# Changes to a minibinder against a tRNA_anti-like family protein

The target is a tRNA_anti-like family protein from an unclassified Synechococcus.

Target sequence: MLEKTGLPLLLAIGLFAPKALAQIRIYNVNAIHDLYSENELAAKKLYHNKNAIVFGRVDKVDNEHVIIEGNSELGRLFCKYSDQDLNKILELREDSRVQVGGKLEISWAPFGMFLSMNDCRVI

Starting binder sequence: MTKEELVAKIRALRAEFKALKEAGKATKKTGQDAMDEGIALLLRFSDENGLPYDFNKHPEEYGEILTAMQELKDLINA

In silico complex, binder last:
């Protein structure tokens, strides 16, 4: 039973190595909105279902989301935060600058385009 | 939350905004707040029901909800 304590860290790292370490860095969500307006397919291929870090201004914090605004009313990001980040969330104010990470989803509906991260982490 | 409950909540948001508008208290911010609440509720509904956020491709699940959201958006933009 002692044979299980060898170099498990290296083997465990091999099993859990991040497969999508390359995260898209988005400094202005308006760039996504602008591209979507010009070419929906291009915007989806570049950004939809991609792991991303988004930098932006807090527009609002509610019970489930931090909403991040760029320079536009459209394409705002709904970051569904977790209880793990509650202390960071409690410090946020309107116009705070934040970084959030998660899987970015582009949604389009007749009432407009918006962005979401269901697995969002505040960095 | 059921589809019917979500539609009712969105229509309640619309009625609330309409009252603000009639009182001369509607602003760009109050309109955005109403839309943000509607979107948050929609995302919650999607998550609770295991539905993808591809709203236009699932009319049986989303169609009435999207209609209610559009009615809200139209009032805000009126």
């Amino acid at each position: 039973m002692l044979e299980k304590t060898g170099l498990p860290l290296l083997l465990a790292i091999g099993l859990f190595a991040p497969k999508a370490l390359a995260q898209i860095r988005i400094y202005n969500v308006n760039a996504i909105h602008d591209l979507y307006s010009e070419n929906e397919l291009a915007a989806k291929k570049l950004y939809h279902n991609k792991n991303a870090i988004v930098f932006g201004r807090v527009d609002k914090v509610d019970n489930e989301h931090v909403i991040i605004e760029g320079n536009s009313e459209l394409g705002r990001l709904f970051c569904k935060y977790s209880d793990q980040d509650l202390n960071k969330i409690l410090e946020l104010r309107e116009d705070s600058r934040v970084q959030v990470g998660g899987k970015l989803e582009i949604s389009w509906a007749p009432f407009g385009m918006f962005l979401s991260m269901n697995d969002c982490r505040v960095i | 939350m059921t589809k019917e409950e979500l539609v009712a909540k969105i229509r309640a948001l619309r009625a609330e905004f309409k009252a603000l508008k009639e009182a001369g208290k509607a602003t760009k911010k109050t309109g955005q707040d109403a839309m943000d609440e509607g979107i948050a509720l929609l995302l919650r509904f999607s998550d609770e029901n295991g539905l993808p956020y591809d709203f236009n491709k699932h009319p049986e699940e989303y169609g009435e909800i999207l209609t209610a959201m559009q009615e809200l958006k139209d009032l805000i933009n009126a």

All structures and binding outcomes described here are computed predictions, not measurements.

Design 1. D33V/I39M/K73R on the binder: predicted binding falls far below that of the incumbent, the starting sequence. Originally, Asp33 in helix 2 forms a salt bridge with target Lys60, Ile39 packs against target Phe78, Phe111 and Phe114, and Lys73 in helix 3 rests on target Phe111. The variant has no reliable pose, and the three changes cannot be separated.

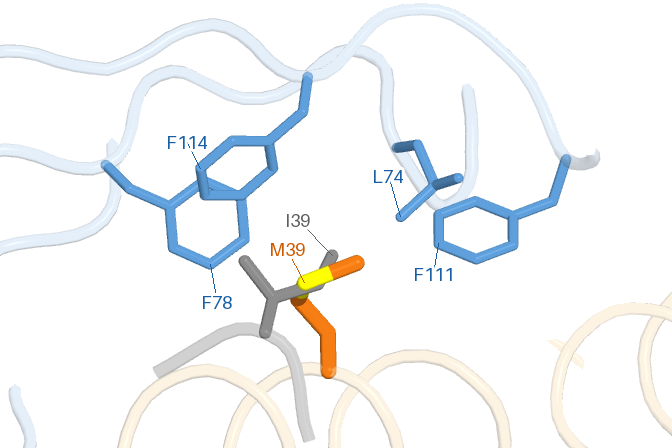
I39M near target Leu74, Phe78, Phe111 and Phe114, with the old side chain gray, the new one orange and target residues blue. Each close-up shows one of several predicted models, with close polar atoms joined by dashes; the discussion ignores those that don't recur across predictions.

Design 2. Benchmarked against the incumbent, R44K/F55V ranks far lower for predicted binding. Arg44 in helix 2 pairs with target Glu64, and loop residue Phe55 lies against target Ser107 and Phe114. Lysine keeps the charge with less reach, while valine offers less hydrophobic surface. Either could matter, but the model cannot place the variant with confidence.

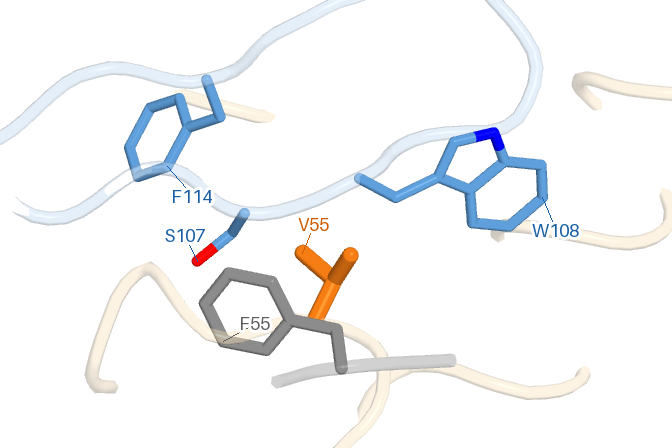
F55V near target Ser107, Trp108 and Phe114.

Design 3. With A40Y, the binder is predicted to bind the target far less avidly. Ala40 in helix 2 only grazes target Asp62, Glu64, His65 and Phe78. No dependable complex emerges with tyrosine, suggesting that this spot has too little room for a large ring.

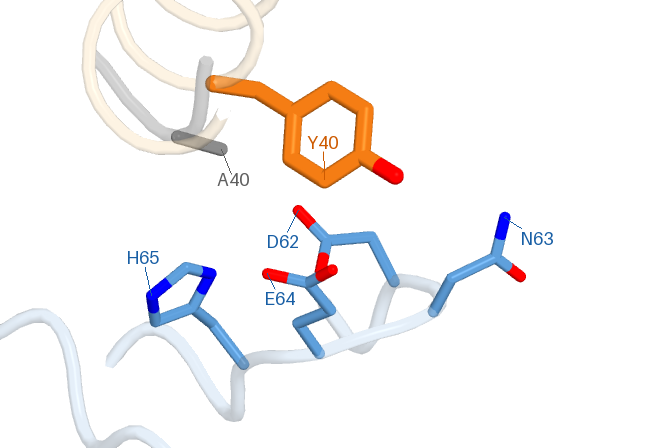
A40Y near target Asp62, Asn63, Glu64 and His65.

Design 4. Y53E sends predicted binding sharply down relative to the incumbent. Loop residue Tyr53 packs on target Glu105, and its backbone hydrogen-bonds to target Ser107. The variant's pose is uncertain, but a carboxylate beside Glu105 would plausibly be repelled.

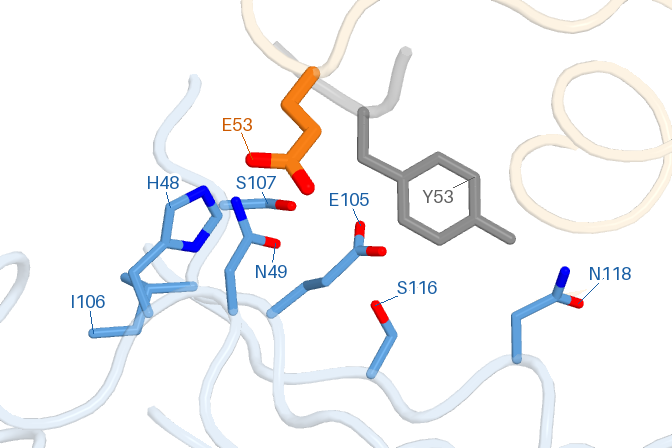
Y53E laid onto the earlier pose, near target His48, Glu105 and Ser107.

Design 5. Against the incumbent, Y53S ranks far higher for predicted binding. Serine hydrogen-bonds to target Glu105, replacing tyrosine's packing there and its backbone bond to target Ser107. Binder Lys28 also stops packing on target Glu73. The position appears to suit a small, neutral hydrogen-bond donor better than a bulky ring or an acid. This design becomes the incumbent.

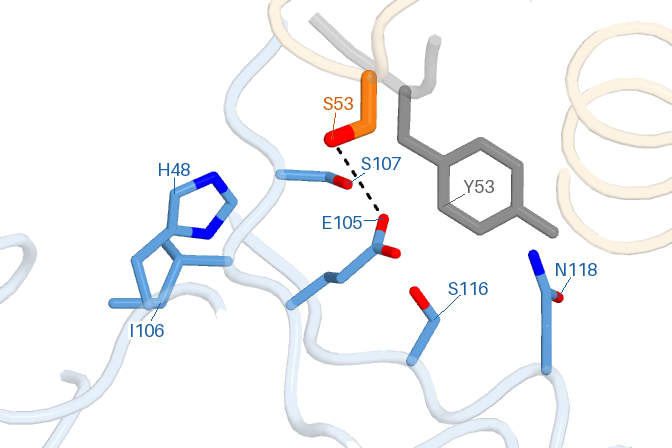
Y53S near target His48, Glu105 and Ser107.

Design 6. With K57Q, the binder is expected to bind far less avidly than the incumbent. Loop residue Lys57 sits close to the like charge of target Lys44, so a neutral amide might seem helpful. Yet the variant finds no convincing pose, a result these contacts do not explain.

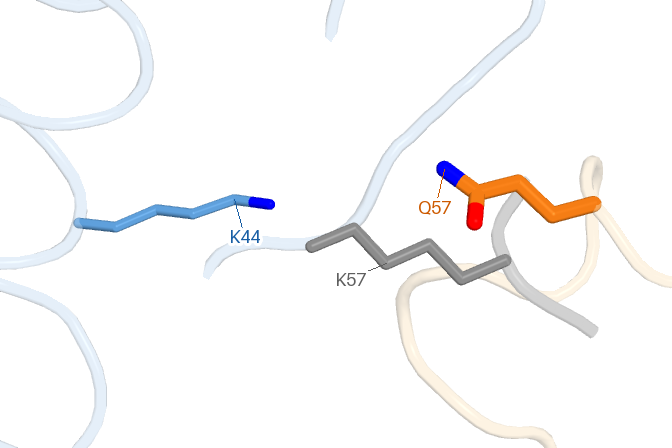
K57Q near target Lys44.

Design 7. N56L/K57L on the binder: predicted binding drops steeply. Loop residue Asn56 packs on target Trp108 and hydrogen-bonds to its backbone, whereas Leu56 lies on target Ala109 and Phe111. Leu57, no longer charged, takes up packing on Trp108. Binder Leu42, Leu66 and Lys73 gain contacts around target Pro110 and Phe111, but Ile39 leaves target Phe111 and Phe55 leaves target Ser107 and Phe114. The added hydrophobic contact apparently fails to offset the disturbed fit.

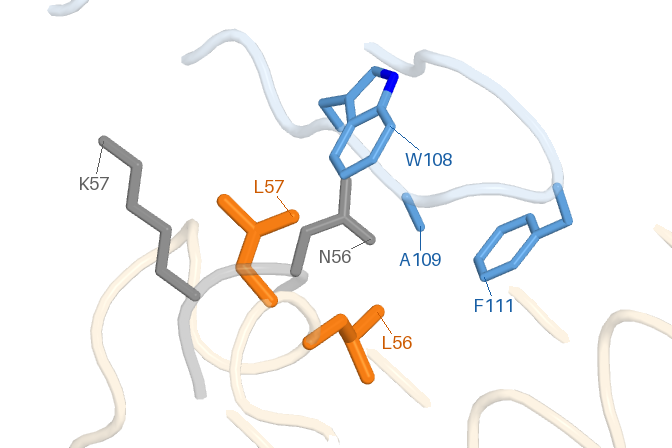
N56L/K57L near target Trp108, Ala109 and Phe111, with the old binder laid onto the new pose.

Design 8. Compared with the incumbent, S53P/K57H/M69L ranks far lower for predicted binding. Pro53 cannot donate serine's hydrogen bond and merely brushes target Glu105 through Trp108. His57 makes no lasting target contact, while Leu69 in helix 3 packs on target Phe111 as methionine does. Binder Gln70 loses its bond to the Phe111 backbone. The lost hydrogen bonds are plausible causes, though no change is isolated.

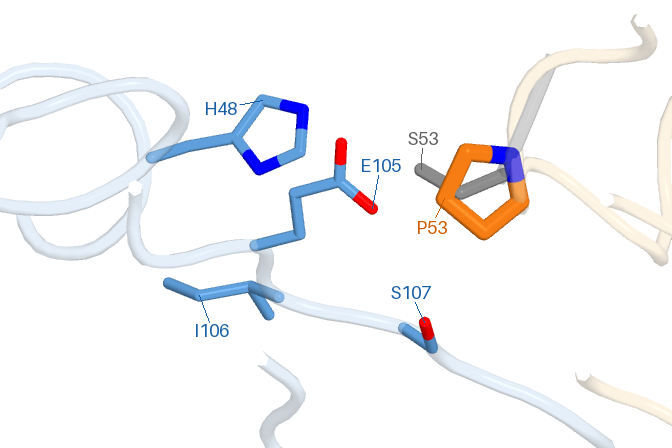
S53P near target His48, Glu105, Ile106 and Ser107.

Design 9. With D33Q/N56Q, the binder is expected to hold the target far more weakly. Glutamine removes the charge that pairs Asp33 with target Lys60, and it lengthens the amide with which Asn56 reaches the target Trp108 backbone. Without a trustworthy pose, the cost of each remains unknown.

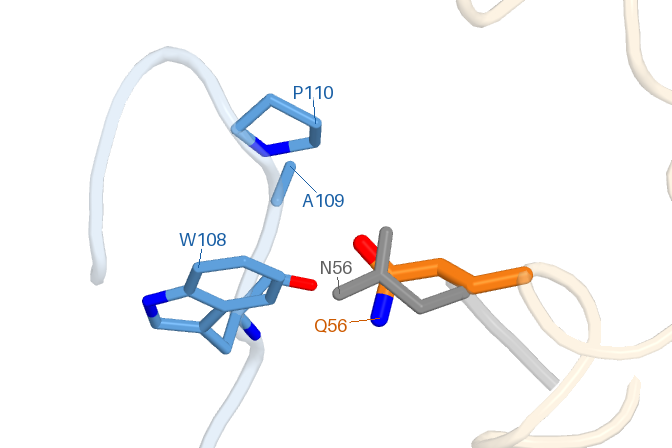
N56Q laid onto the earlier pose, near target Trp108, Ala109 and Pro110.

Design 10. K28Y/I39M/D54L takes predicted binding far below the incumbent's. Tyrosine cannot keep the salt bridge from Lys28 in helix 2 to target Glu73, and loop residue Asp54 has only slight contact with target Lys44 and His48. As in design 1, flexible methionine replaces branched Ile39 among the target phenylalanines and the pose is unresolved. That casts suspicion on I39M without isolating it.

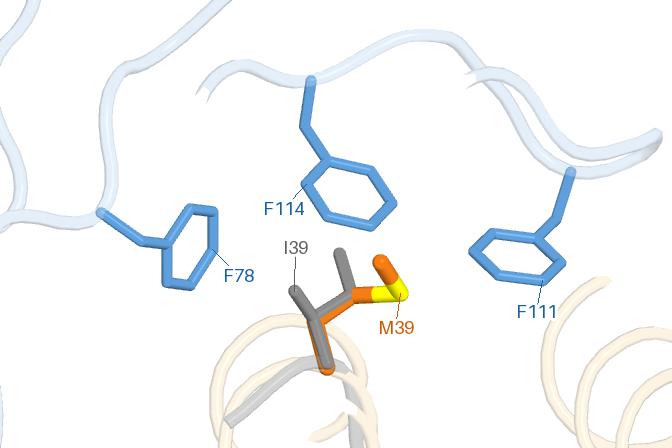
I39M laid onto the earlier pose, near target Phe78, Phe111 and Phe114.

Design 11. Benchmarked against the incumbent, L66A ranks lower for predicted binding. Leu66 in helix 3 packs on target Phe111, while the smaller alanine meets target Pro110 instead. Binder Leu42 and Lys73 gain contacts with target Phe111, and Phe55 with target Ala109. However, Met35 loses target Phe111 and Lys28 loses its salt bridge to target Glu73. In this background, the rearrangement seems to cost more than it returns.

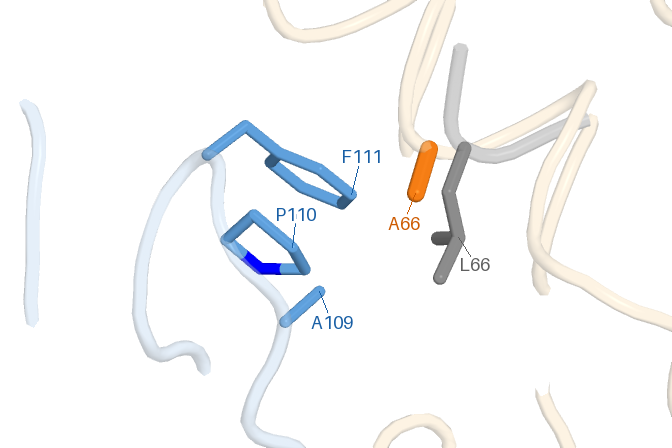
L66A near target Ala109, Pro110 and Phe111.

Design 12. With D36E/D54P, the binder is predicted to bind far less avidly. Asp36 in helix 2 forms salt bridges with target Lys60 and Arg76 and packs on target Ile67 and Phe78, close to the like charge of target Asp59. Glutamate may crowd this site, and proline at the lightly engaged position 54 may distort the loop. No firm pose is available to distinguish these explanations.

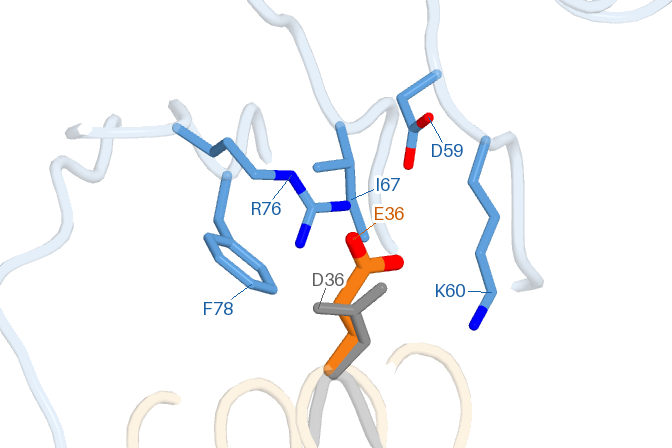
D36E laid onto the earlier pose, near target Asp59, Lys60, Arg76 and Phe78.

Design 13. R44H on the binder: predicted binding is far down, and the complex is poorly defined. Histidine is shorter than arginine and mostly neutral, so it probably cannot maintain the salt bridge to target Glu64. Together with design 2, which includes lysine here, this is consistent with a preference for arginine's long, charged side chain.

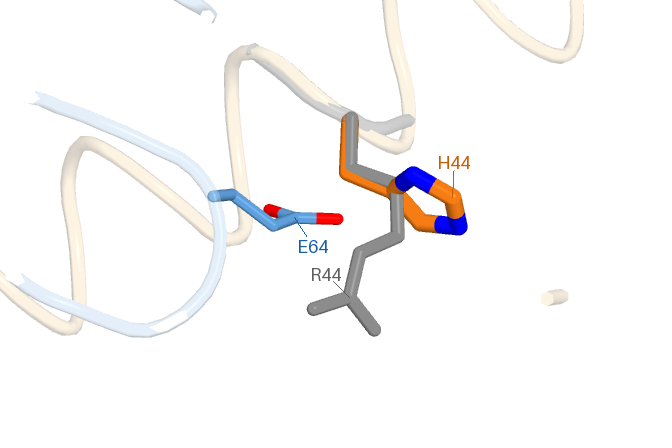
R44H laid onto the earlier pose, near target Glu64.

Design 14. Set against the incumbent, L42I/N56Q ranks far lower for predicted binding. Leu42 in helix 2 only skims target Phe111 and Phe114, while Asn56 bonds to the target Trp108 backbone. As in design 9, a variant containing Gln56 cannot be placed reliably. The longer amide may fit badly, although isoleucine's branching could also unsettle the helix.

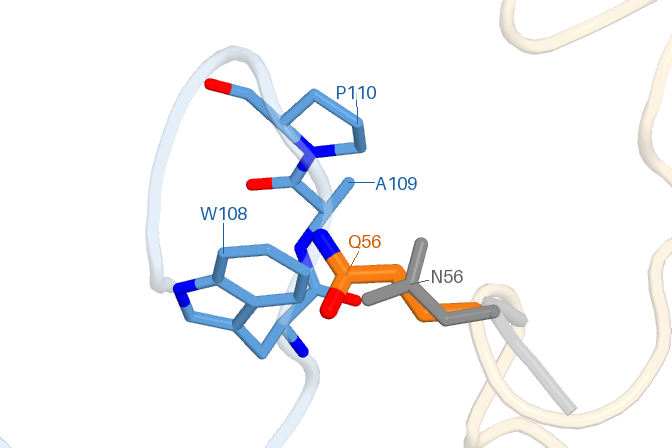
N56Q laid onto the earlier pose, near target Trp108, Ala109 and Pro110.

Design 15. With I39F/L42E, the binder is expected to bind far less tightly. Phenylalanine adds bulk where Ile39 already meets target Phe78, Phe111 and Phe114, and glutamate puts a charge at the edge of that hydrophobic patch. Both are plausible liabilities, but the model settles on no clear arrangement.

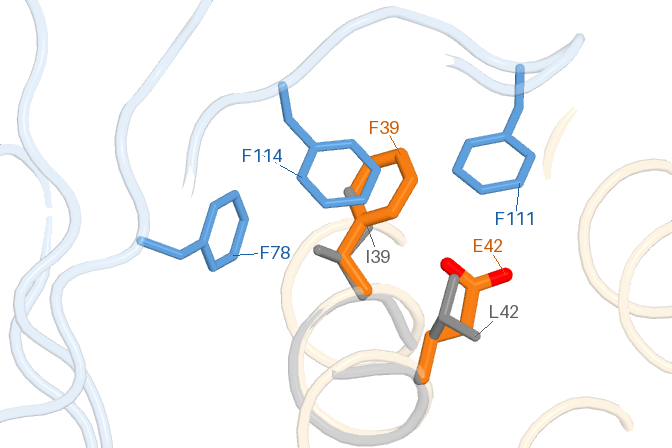
I39F/L42E laid onto the earlier pose, near target Phe78, Phe111 and Phe114.

Design 16. L43H/M69L lowers predicted binding greatly and leaves the pose in doubt. Leu43 in helix 2 packs on target Phe78, Phe114 and Ser116, a largely nonpolar surface that may not suit histidine. Leu69 preserves packing on target Phe111 in design 8, making His43 the likelier cause, though neither change is tested alone.

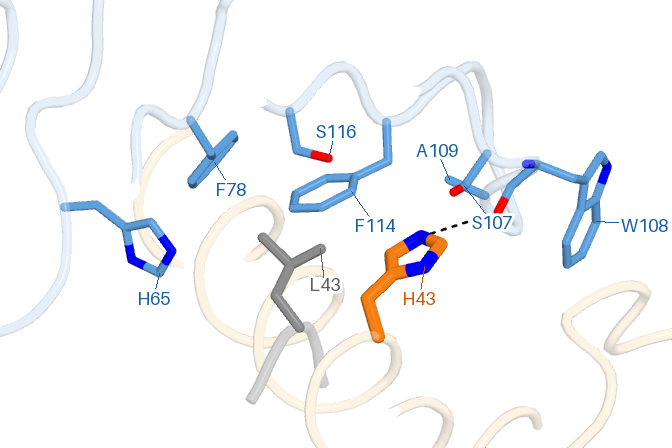
L43H near target His65, Phe78, Phe114 and Ser116.

Design 17. Benchmarked against the incumbent, K29R/D33N ranks higher for predicted binding. Lys29 in helix 2 has no persistent target contact, whereas arginine forms a salt bridge with target Asp59 and hydrogen-bonds to its backbone. Asn33 trades aspartate's salt bridge with target Lys60 for a hydrogen bond. The pair seems to suit this surface of mixed charge, and both changes join Ser53 in the new incumbent.

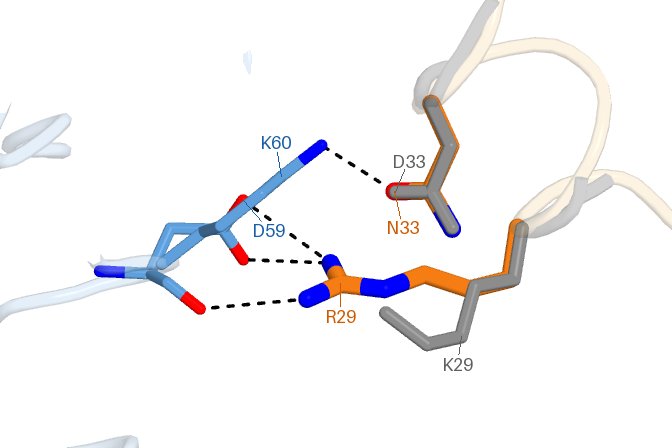
K29R/D33N near target Asp59 and Lys60.

Design 18. With D36S/K57Q/L66A, the binder is predicted to bind more avidly than the incumbent. Ser36 gives up aspartate's salt bridges but escapes the repulsion from target Asp59, hydrogen-bonding to target Arg76 and packing on it and Phe78. Gln57 removes the charge near target Lys44 and makes no stable contact. Ala66 meets both target Pro110 and Phe111.

Elsewhere, binder Arg29 gains a salt bridge to target Glu94, and Gln32 gains hydrogen bonds to target Asn71 and Arg76. Lost are the Lys28 bridge to target Glu73, the Arg29 bond to the target Asp59 backbone and the Asn33 bond to target Lys60. K57Q and L66A each lower predicted binding alone in the earlier background, so their effects may depend on context, and D36S cannot take sole credit. All three are kept.

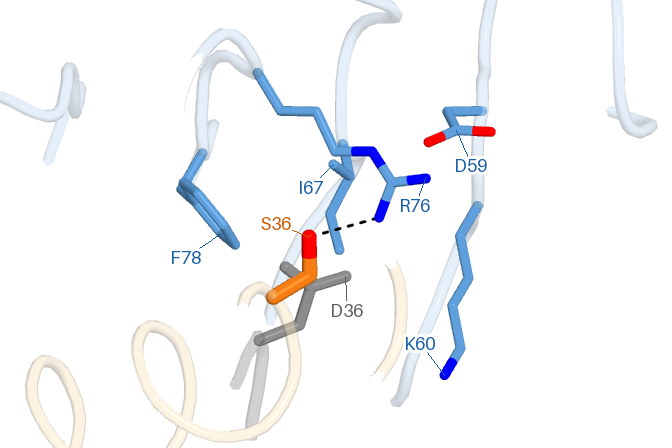
D36S near target Asp59, Lys60, Ile67, Arg76 and Phe78.

Design 18 is the best overall. It carries K29R/D33N/D36S/Y53S/K57Q/L66A, has a confidently modelled interface and ranks far above the starting binder for predicted binding.

Final binder sequence: MTKEELVAKIRALRAEFKALKEAGKATKRTGQNAMSEGIALLLRFSDENGLPSDFNQHPEEYGEIATAMQELKDLINA

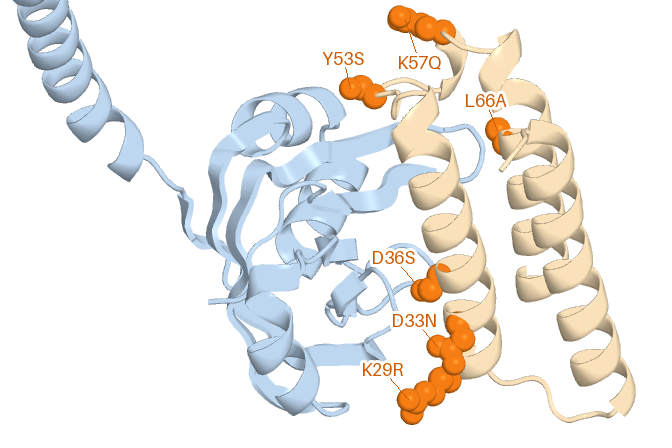
The final complex, with the target pale blue, the binder pale orange and side chains that differ from the start as orange spheres.

The predictions favor a hydrophobic center built on target Phe78, Phe111 and Phe114. Binder Ile39, Leu43 and Phe55 cover this patch, while Ala66, Met69, Gln70 and Lys73 surround Phe111. In the binder loop, they favor a small, neutral polar residue at 53, the clearest gain from a single change. In the final model, Ser53 hydrogen-bonds to target His48, Ser53 and Phe55 pair backbone to backbone with target Trp108, and Asn56 rests on target Pro110.

Along helix 2, the favored arrangement pairs opposite charges: binder Arg29, Glu37, Arg44 and Asp47 meet target Glu94, Lys60, Glu64 and Lys80, respectively. Neutral polar Gln32, Asn33 and Ser36 gather around target Arg76.

The predictions argue against a large ring at binder position 40, an acid at 53 and histidine at 44. Replacements at 39, 42, 43, 55 and 56 also fare poorly, though they are tried only in combinations. Glutamine at 57 and alanine at 66 are favored only within the final combination.